Interviewer: A glutamate on this target meets all three loops of the starting nanobody. The target is a bacterial DUF5615 domain-containing protein, and both chains are numbered sequentially, without an antibody scheme.

Target: MARLLVDMNLSSEWITLLQAAGHQAVHWSEVGDPRAPDTDLMRWALNNGYAIFTHDLDFGTMLALSGAHGPSVLQVRCLNVLPDAIGPLVLSLLMTYAAEIDQGALVVADERRERVRILPLNRQG

Starting nanobody: QVQLVESGGGLVQAGDSLRLSCAASGRTPGIIYAGWFRQALGKEREFVAVINWPRGKTYYTDSVKGRFTISRDNAKNTVYLQMNSLKPEDTAVYYCARTDRGYGKFPTKEEQYDYWGQGTQVTVSS

Backbone model:
Amino acid sequence: MARLLVDMNLSSEWITLLQAAGHQAVHWSEVGDPRAPDTDLMRWALNNGYAIFTHDLDFGTMLALSGAHGPSVLQVRCLNVLPDAIGPLVLSLLMTYAAEIDQGALVVADERRERVRILPLNRQG
Amino acid sequence: QVQLVESGGGLVQAGDSLRLSCAASGRTPGIIYAGWFRQALGKEREFVAVINWPRGKTYYTDSVKGRFTISRDNAKNTVYLQMNSLKPEDTAVYYCARTDRGYGKFPTKEEQYDYWGQGTQVTVSS
Repeated sequence: MARLLVDMNLSSEWITLLQAAGHQAVHWSEVGDPRAPDTDLMRWALNNGYAIFTHDLDFGTMLALSGAHGPSVLQVRCLNVLPDAIGPLVLSLLMTYAAEIDQGALVVADERRERVRILPLNRQG
Repeated sequence: QVQLVESGGGLVQAGDSLRLSCAASGRTPGIIYAGWFRQALGKEREFVAVINWPRGKTYYTDSVKGRFTISRDNAKNTVYLQMNSLKPEDTAVYYCARTDRGYGKFPTKEEQYDYWGQGTQVTVSS
């Protein structure tokens, strides 16, 4: 069971699929200003106990630079990110890495492989 | 263990106005949608109106557009339905409902709502 904040760069159709699979999900357009900066999404997700589901590289970069322990981020790097294309992949990732996402993780995946990094991300000093 | 309680129903004449209130008690998690449904005698319960709690956006069934207004007061944890220009066909038991789930669009189906009130009767005589 995950609680997912779906970023503006992913279709709101994801909400139907995620809810049908037993996850809580909300599209950013349902709770925030569509033009808000990514930092607003991160703050909202952290304050409300959500992981961020996104196609954007920026959230992983922000976690790396800040050293934050959350929110968790599920980042897909697929060519087609519609639910019809990668729904099974995303649901599999949520099942496989449920504990890591609950505790704080960056999960980056495409059609062939995934990487899971436990937060906070290590910064080379 | 959210409890929803409707109030403001009653008997009125066609053309009158009523305002329904739906107060929540108990712990209320982050509510995303609050709505009103109604059930006329011998009919299925039907969608009336919904408000997106965080953003304040609203959606109405066609038969009430321009006459009914849904609103919310975050401080009082209350949703309202202002009903103007009432018609006899608006006679029904009105139910408030809430959900803390997202849907990507306005939820207009009963099964999309998790918390329900017991209903308040609105009777509009001609």

How do they fit together?

Designer: Every structure and binding outcome here is computed, not measured. That glutamate, target E30, hydrogen-bonds with binder Y33 in CDR1, N52 in CDR2 and the CDR3 backbone. CDR2 also covers target V31, while CDR3 reaches target Q19 and A25.

Interviewer: What does K105F do? This CDR3 lysine only grazes target E30.

Designer: It is predicted to impair binding, and no reliable pose emerges. Losing a positive charge near the glutamate may matter, but so faint a contact explains little.

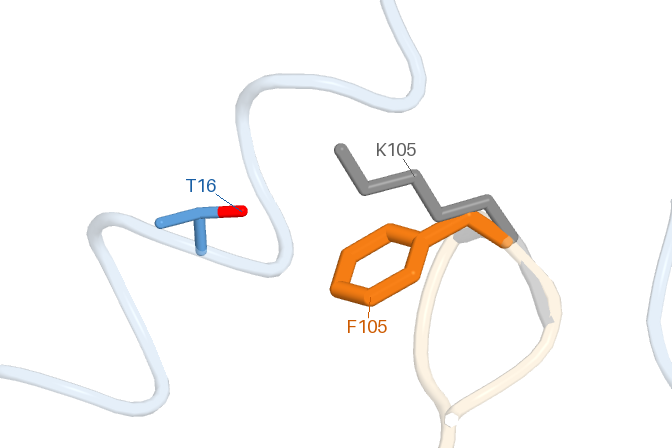
K105F is overlaid on the earlier pose near target T16, with the old side chain gray, the new one orange and target residues blue. Each close-up shows one of several predicted models, with close polar atoms joined by dashes; the discussion ignores those that don't recur across predictions.

Interviewer: And R101M/Y103D in CDR3? R101 rests against target Q19, and Y103's backbone bonds to target E30.

Designer: Predicted affinity decreases, with no dependable placement. An aspartate could repel target E30, though either substitution might be responsible.

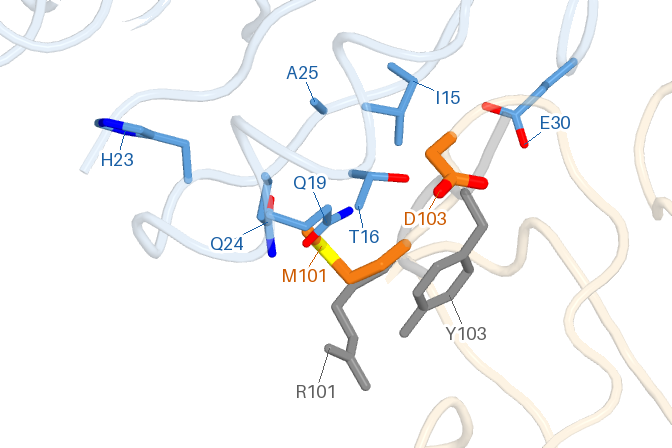
R101M/Y103D is overlaid on the earlier pose near target Q19, A25 and E30.

Interviewer: What about R55N/G104R? R55 in CDR2 lies along target V31, G32 and D33, bonding to the G32 backbone. G104's backbone bonds to target E30.

Designer: The pair is computed to be unfavorable, and its pose is uncertain. Arginine may crowd a turn suited to glycine, but the effects aren't separated.

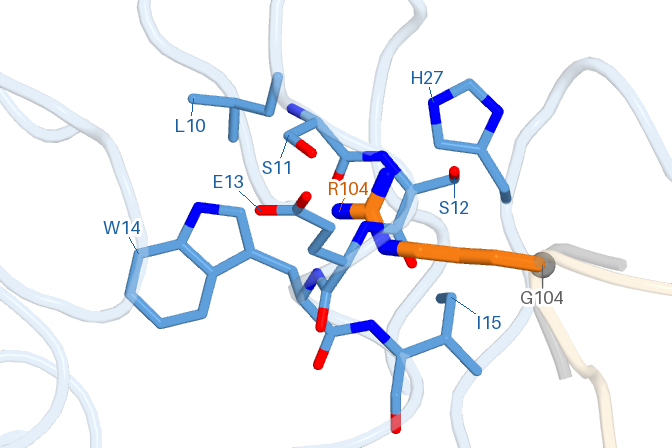
G104R is overlaid on the earlier pose near target S12, I15 and H27.

Interviewer: Take P29S/N52G/P54W/Y103F. Binder P29 in CDR1 has no lasting contact, N52 bonds to target E30's backbone, P54 touches target V31, and Y103 has its backbone bond.

Designer: Predicted affinity increases, making this the current lead. W54 spans target V31, W44 and N48, and binder I32 now meets target V31 and W44. F103 keeps the backbone bond, while binder S29 and G52 make no steady contact. The large indole plausibly buries more nonpolar surface, though it cannot take sole credit.

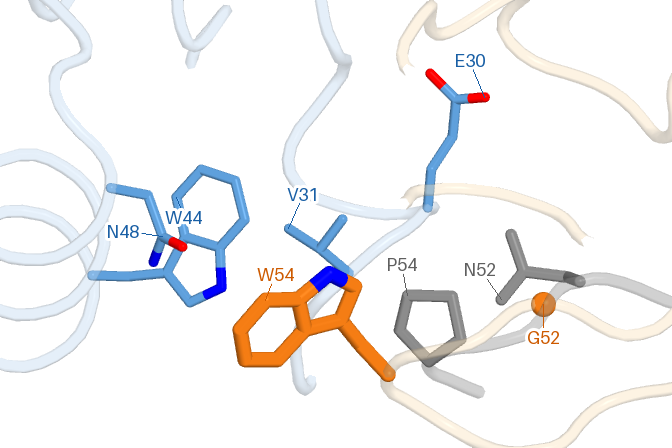
P54W and N52G are shown with target E30, V31, W44 and N48.

Interviewer: Then G52N/W54P/R55N/F103S? G52 is free of the target, W54 covers that patch, R55 touches target V31 and G32, and F103 bonds to target E30.

Designer: It is far inferior by the score, without a trustworthy pose. Removing the tryptophan's packing is one likely cost among several.

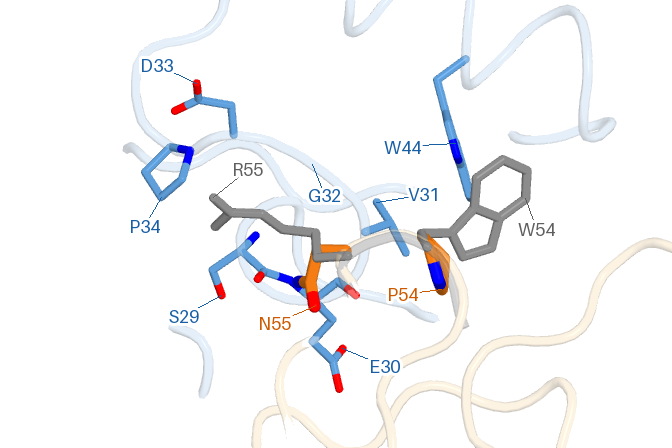
R55N and W54P are shown with target V31, G32 and W44.

Interviewer: How does Y33V/W54H/D100S/G102A fare? Y33 packs and bonds with target E30, W54 holds its patch, and D100 in CDR3 skims target Y50. G102's backbone bonds to target Q19 and A25.

Designer: Predicted affinity decreases sharply, and the placement is unresolved. Valine cannot supply tyrosine's hydrogen bond, histidine covers less than tryptophan, and alanine may crowd the backbone pairing. Any could contribute.

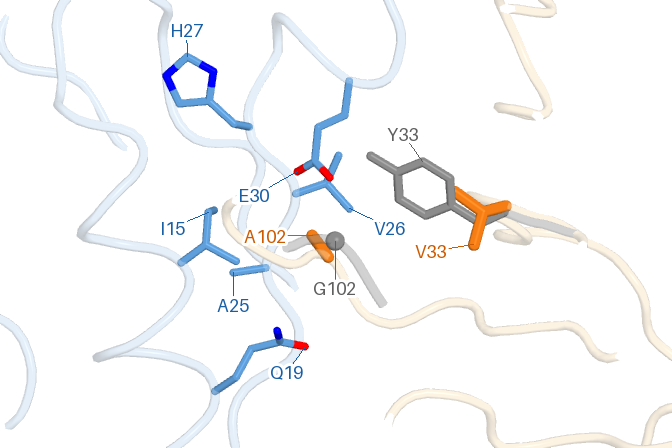
G102A and Y33V are overlaid on the earlier pose near target Q19, A25 and E30.

Interviewer: Consider R55G/F103H, where R55 leans on target V31 and G32, and F103's backbone bonds to target E30.

Designer: This is computed to be favorable and becomes the current lead. G55 only brushes target V31, and H103 retains the bond. The contacts don't explain the gain, though they suggest the arginine is dispensable.

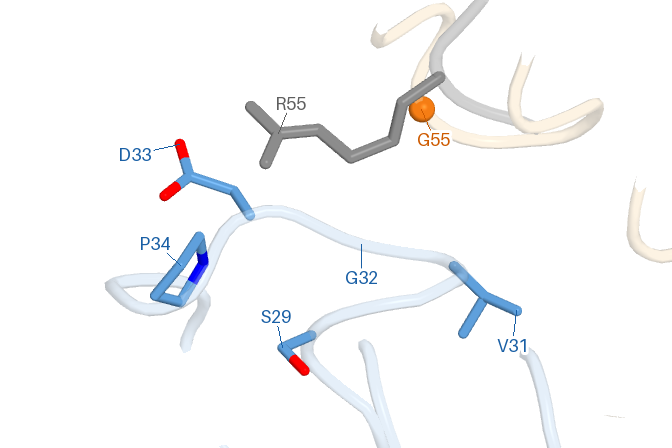
R55G is shown with target V31, G32 and D33.

Interviewer: What happens with I32E? In the current lead, this CDR1 isoleucine sits against target V26, V31 and W44.

Designer: It is predicted to impair binding severely, leaving no credible pose. Burying a charge among nonpolar side chains probably costs too much.

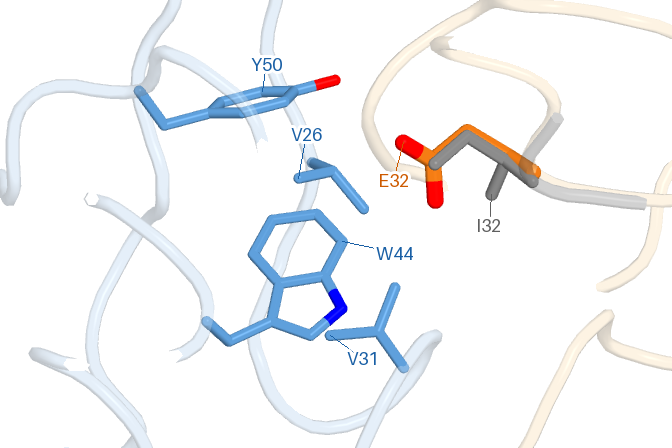
I32E is overlaid on the earlier pose near target V26, V31 and W44.

Interviewer: And H103K, at the position whose backbone bonds to target E30?

Designer: The variant is far inferior by the score and has no settled placement. Tyrosine, phenylalanine and histidine all support that bond, so a flat ring may shape the loop better than flexible lysine.

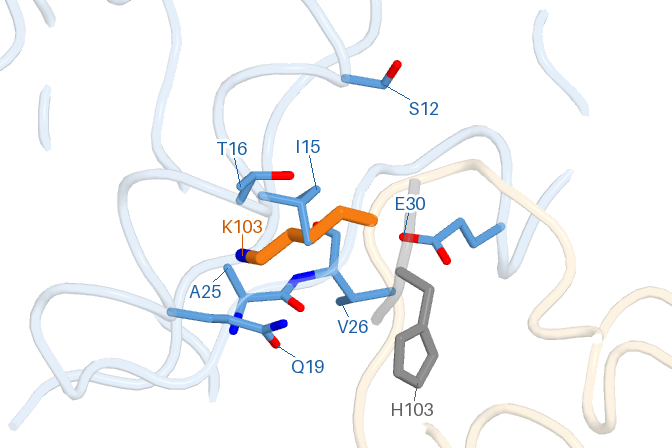
H103K is overlaid on the earlier pose near target I15, Q19 and E30.

Interviewer: What of K57I? This CDR2 lysine lightly touches target S29 and P34.

Designer: Predicted affinity decreases greatly, and the pose is unreliable. Those faint contacts don't account for it. Perhaps a branched, nonpolar residue disturbs the loop.

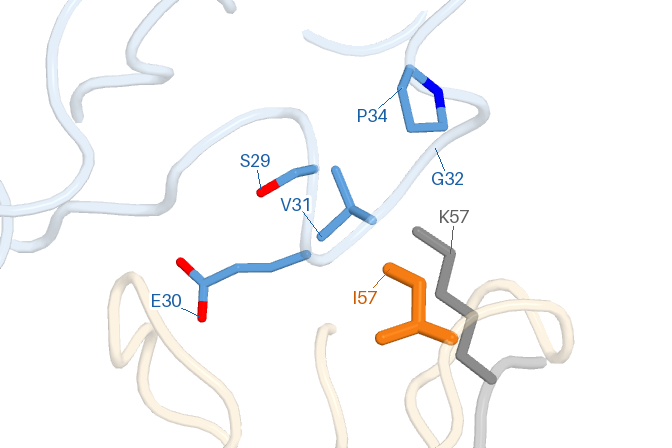
K57I is shown with target S29 and P34.

Interviewer: Now W54N/G55A/H103V/K105H. W54 covers target V31, W44 and N48, and G55 grazes target V31. H103 bonds to target E30, which K105 skims.

Designer: It is computed to be strongly unfavorable, with no convincing pose. Losing the rings at binder 54 and 103 could hurt, but blame can't be assigned.

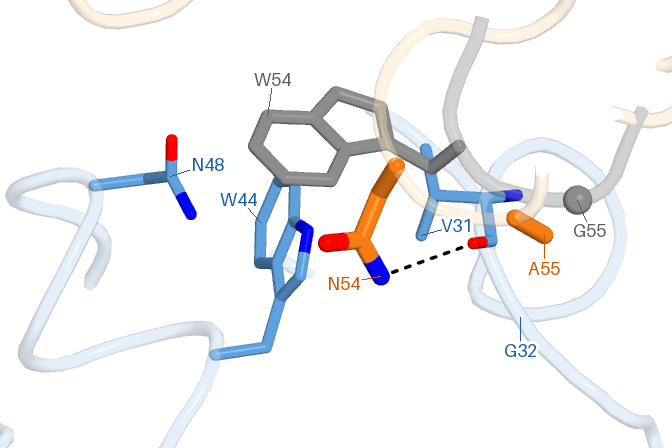
W54N and G55A are shown with target V31, W44 and N48.

Interviewer: And G55N alone, replacing the glycine that brushes target V31?

Designer: It is predicted to improve binding and is carried forward as the current lead. N55 bonds to the backbone of target S29 and E30 and packs against target V31 and G32, although binder I32 loses contact with target W44. A short amide seems well matched to this exposed backbone. The earlier setbacks containing N55 may therefore reflect their other substitutions or different surroundings.

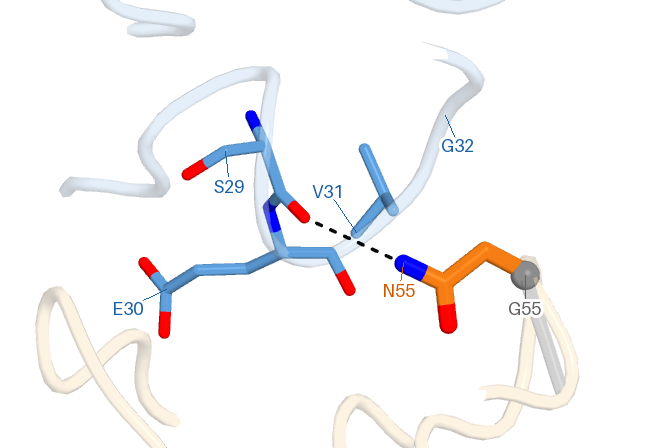
G55N is shown with target S29, E30, V31 and G32.

Interviewer: How about Y33K/N55R? Y33 packs and bonds with target E30, and N55 has those backbone bonds.

Designer: Predicted affinity decreases steeply, and no firm pose appears. Long, flexible cations probably reproduce neither the ring's packing nor the amide's close fit.

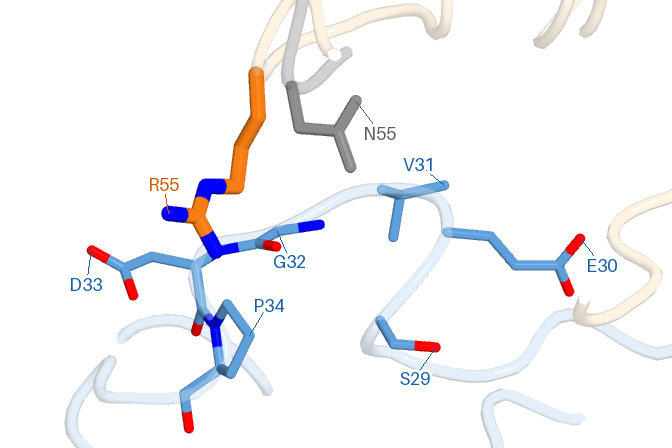
N55R is overlaid on the earlier pose near target S29, E30 and G32.

Interviewer: Consider W54M/K57F/R101S/G102Q. W54 covers its patch, K57 grazes target P34, R101 grazes target Q19, and G102 bonds to target Q19 and A25.

Designer: This is far inferior by the score, its placement again doubtful. Methionine lacks the broad indole face and glutamine may obstruct the backbone pairing, though neither is isolated.

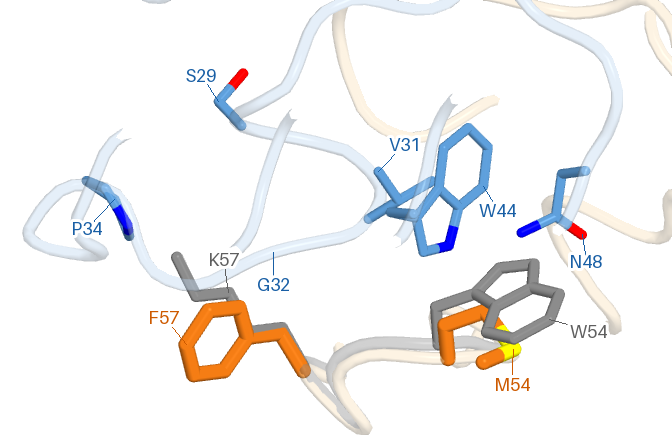
W54M and K57F are overlaid on the earlier pose near target P34, W44 and N48.

Interviewer: What does G102L/H103W do? These backbones bond to target Q19 and A25, and to target E30, respectively.

Designer: It is computed to be highly unfavorable, without a dependable pose. Added bulk may keep CDR3 from approaching closely. Every variant replacing G102 fares poorly, but always alongside other substitutions.

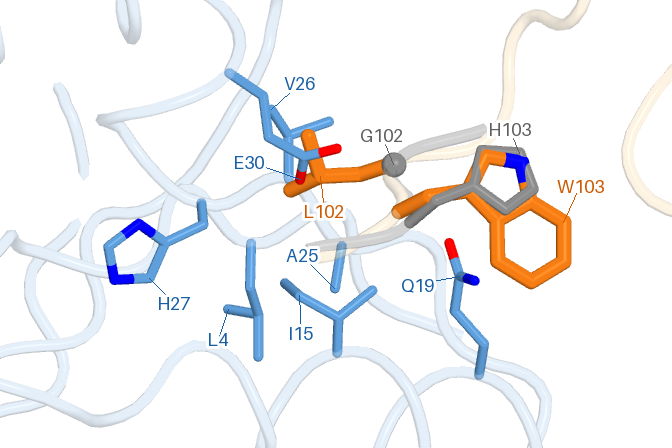
G102L/H103W is overlaid on the earlier pose near target Q19, A25 and E30.

Interviewer: And Y33R/N55T? Y33 engages target E30, while N55 bonds to the backbone of target S29 and E30.

Designer: It is predicted to impair binding greatly. R33 packs against target E30 and forms a salt bridge with it, but T55 keeps only the contact with target V31. The salt bridge apparently cannot offset the lost tyrosine and backbone bonds.

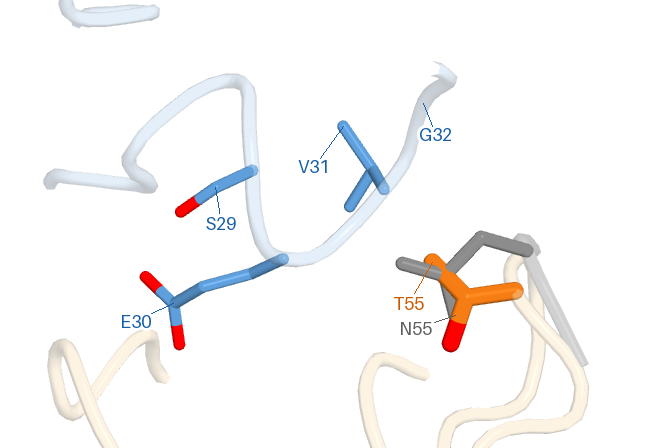
N55T is shown with target S29, E30, V31 and G32.

Interviewer: Which design is best overall, and what does this target want?

Designer: The best carries P29S/N52G/P54W/R55N/Y103H relative to the start. It is far superior by the score, with a confidently predicted interface.

Final nanobody: QVQLVESGGGLVQAGDSLRLSCAASGRTSGIIYAGWFRQALGKEREFVAVIGWWNGKTYYTDSVKGRFTISRDNAKNTVYLQMNSLKPEDTAVYYCARTDRGHGKFPTKEEQYDYWGQGTQVTVSS

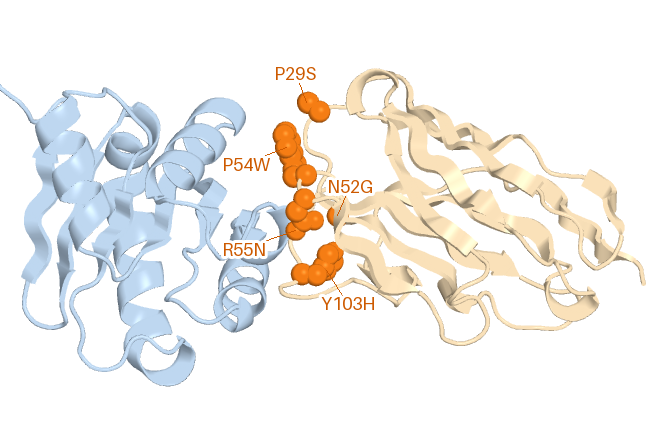
The final complex shows the target in pale blue, the binder in pale orange and side chains differing from the start as orange spheres.

Designer: The predictions favor surrounding target E30 with hydrogen bonds from binder Y33 and the backbone at 103 and 104, with a modest ring such as histidine at 103. They favor nonpolar I32 against target V26 and V31, a broad W54 across target V31, W44 and N48, and N55's short amide against the backbone of target S29 and E30. Glycines at binder 102 and 104 appear to suit CDR3's close approach, though that evidence comes from combined substitutions.

They disfavor an acid at binder 32, lysine at 103, and replacing K57 with isoleucine or K105 with phenylalanine. Variants trading Y33 for a positive charge also fare poorly, so a nearby glutamate is not reason enough to add one.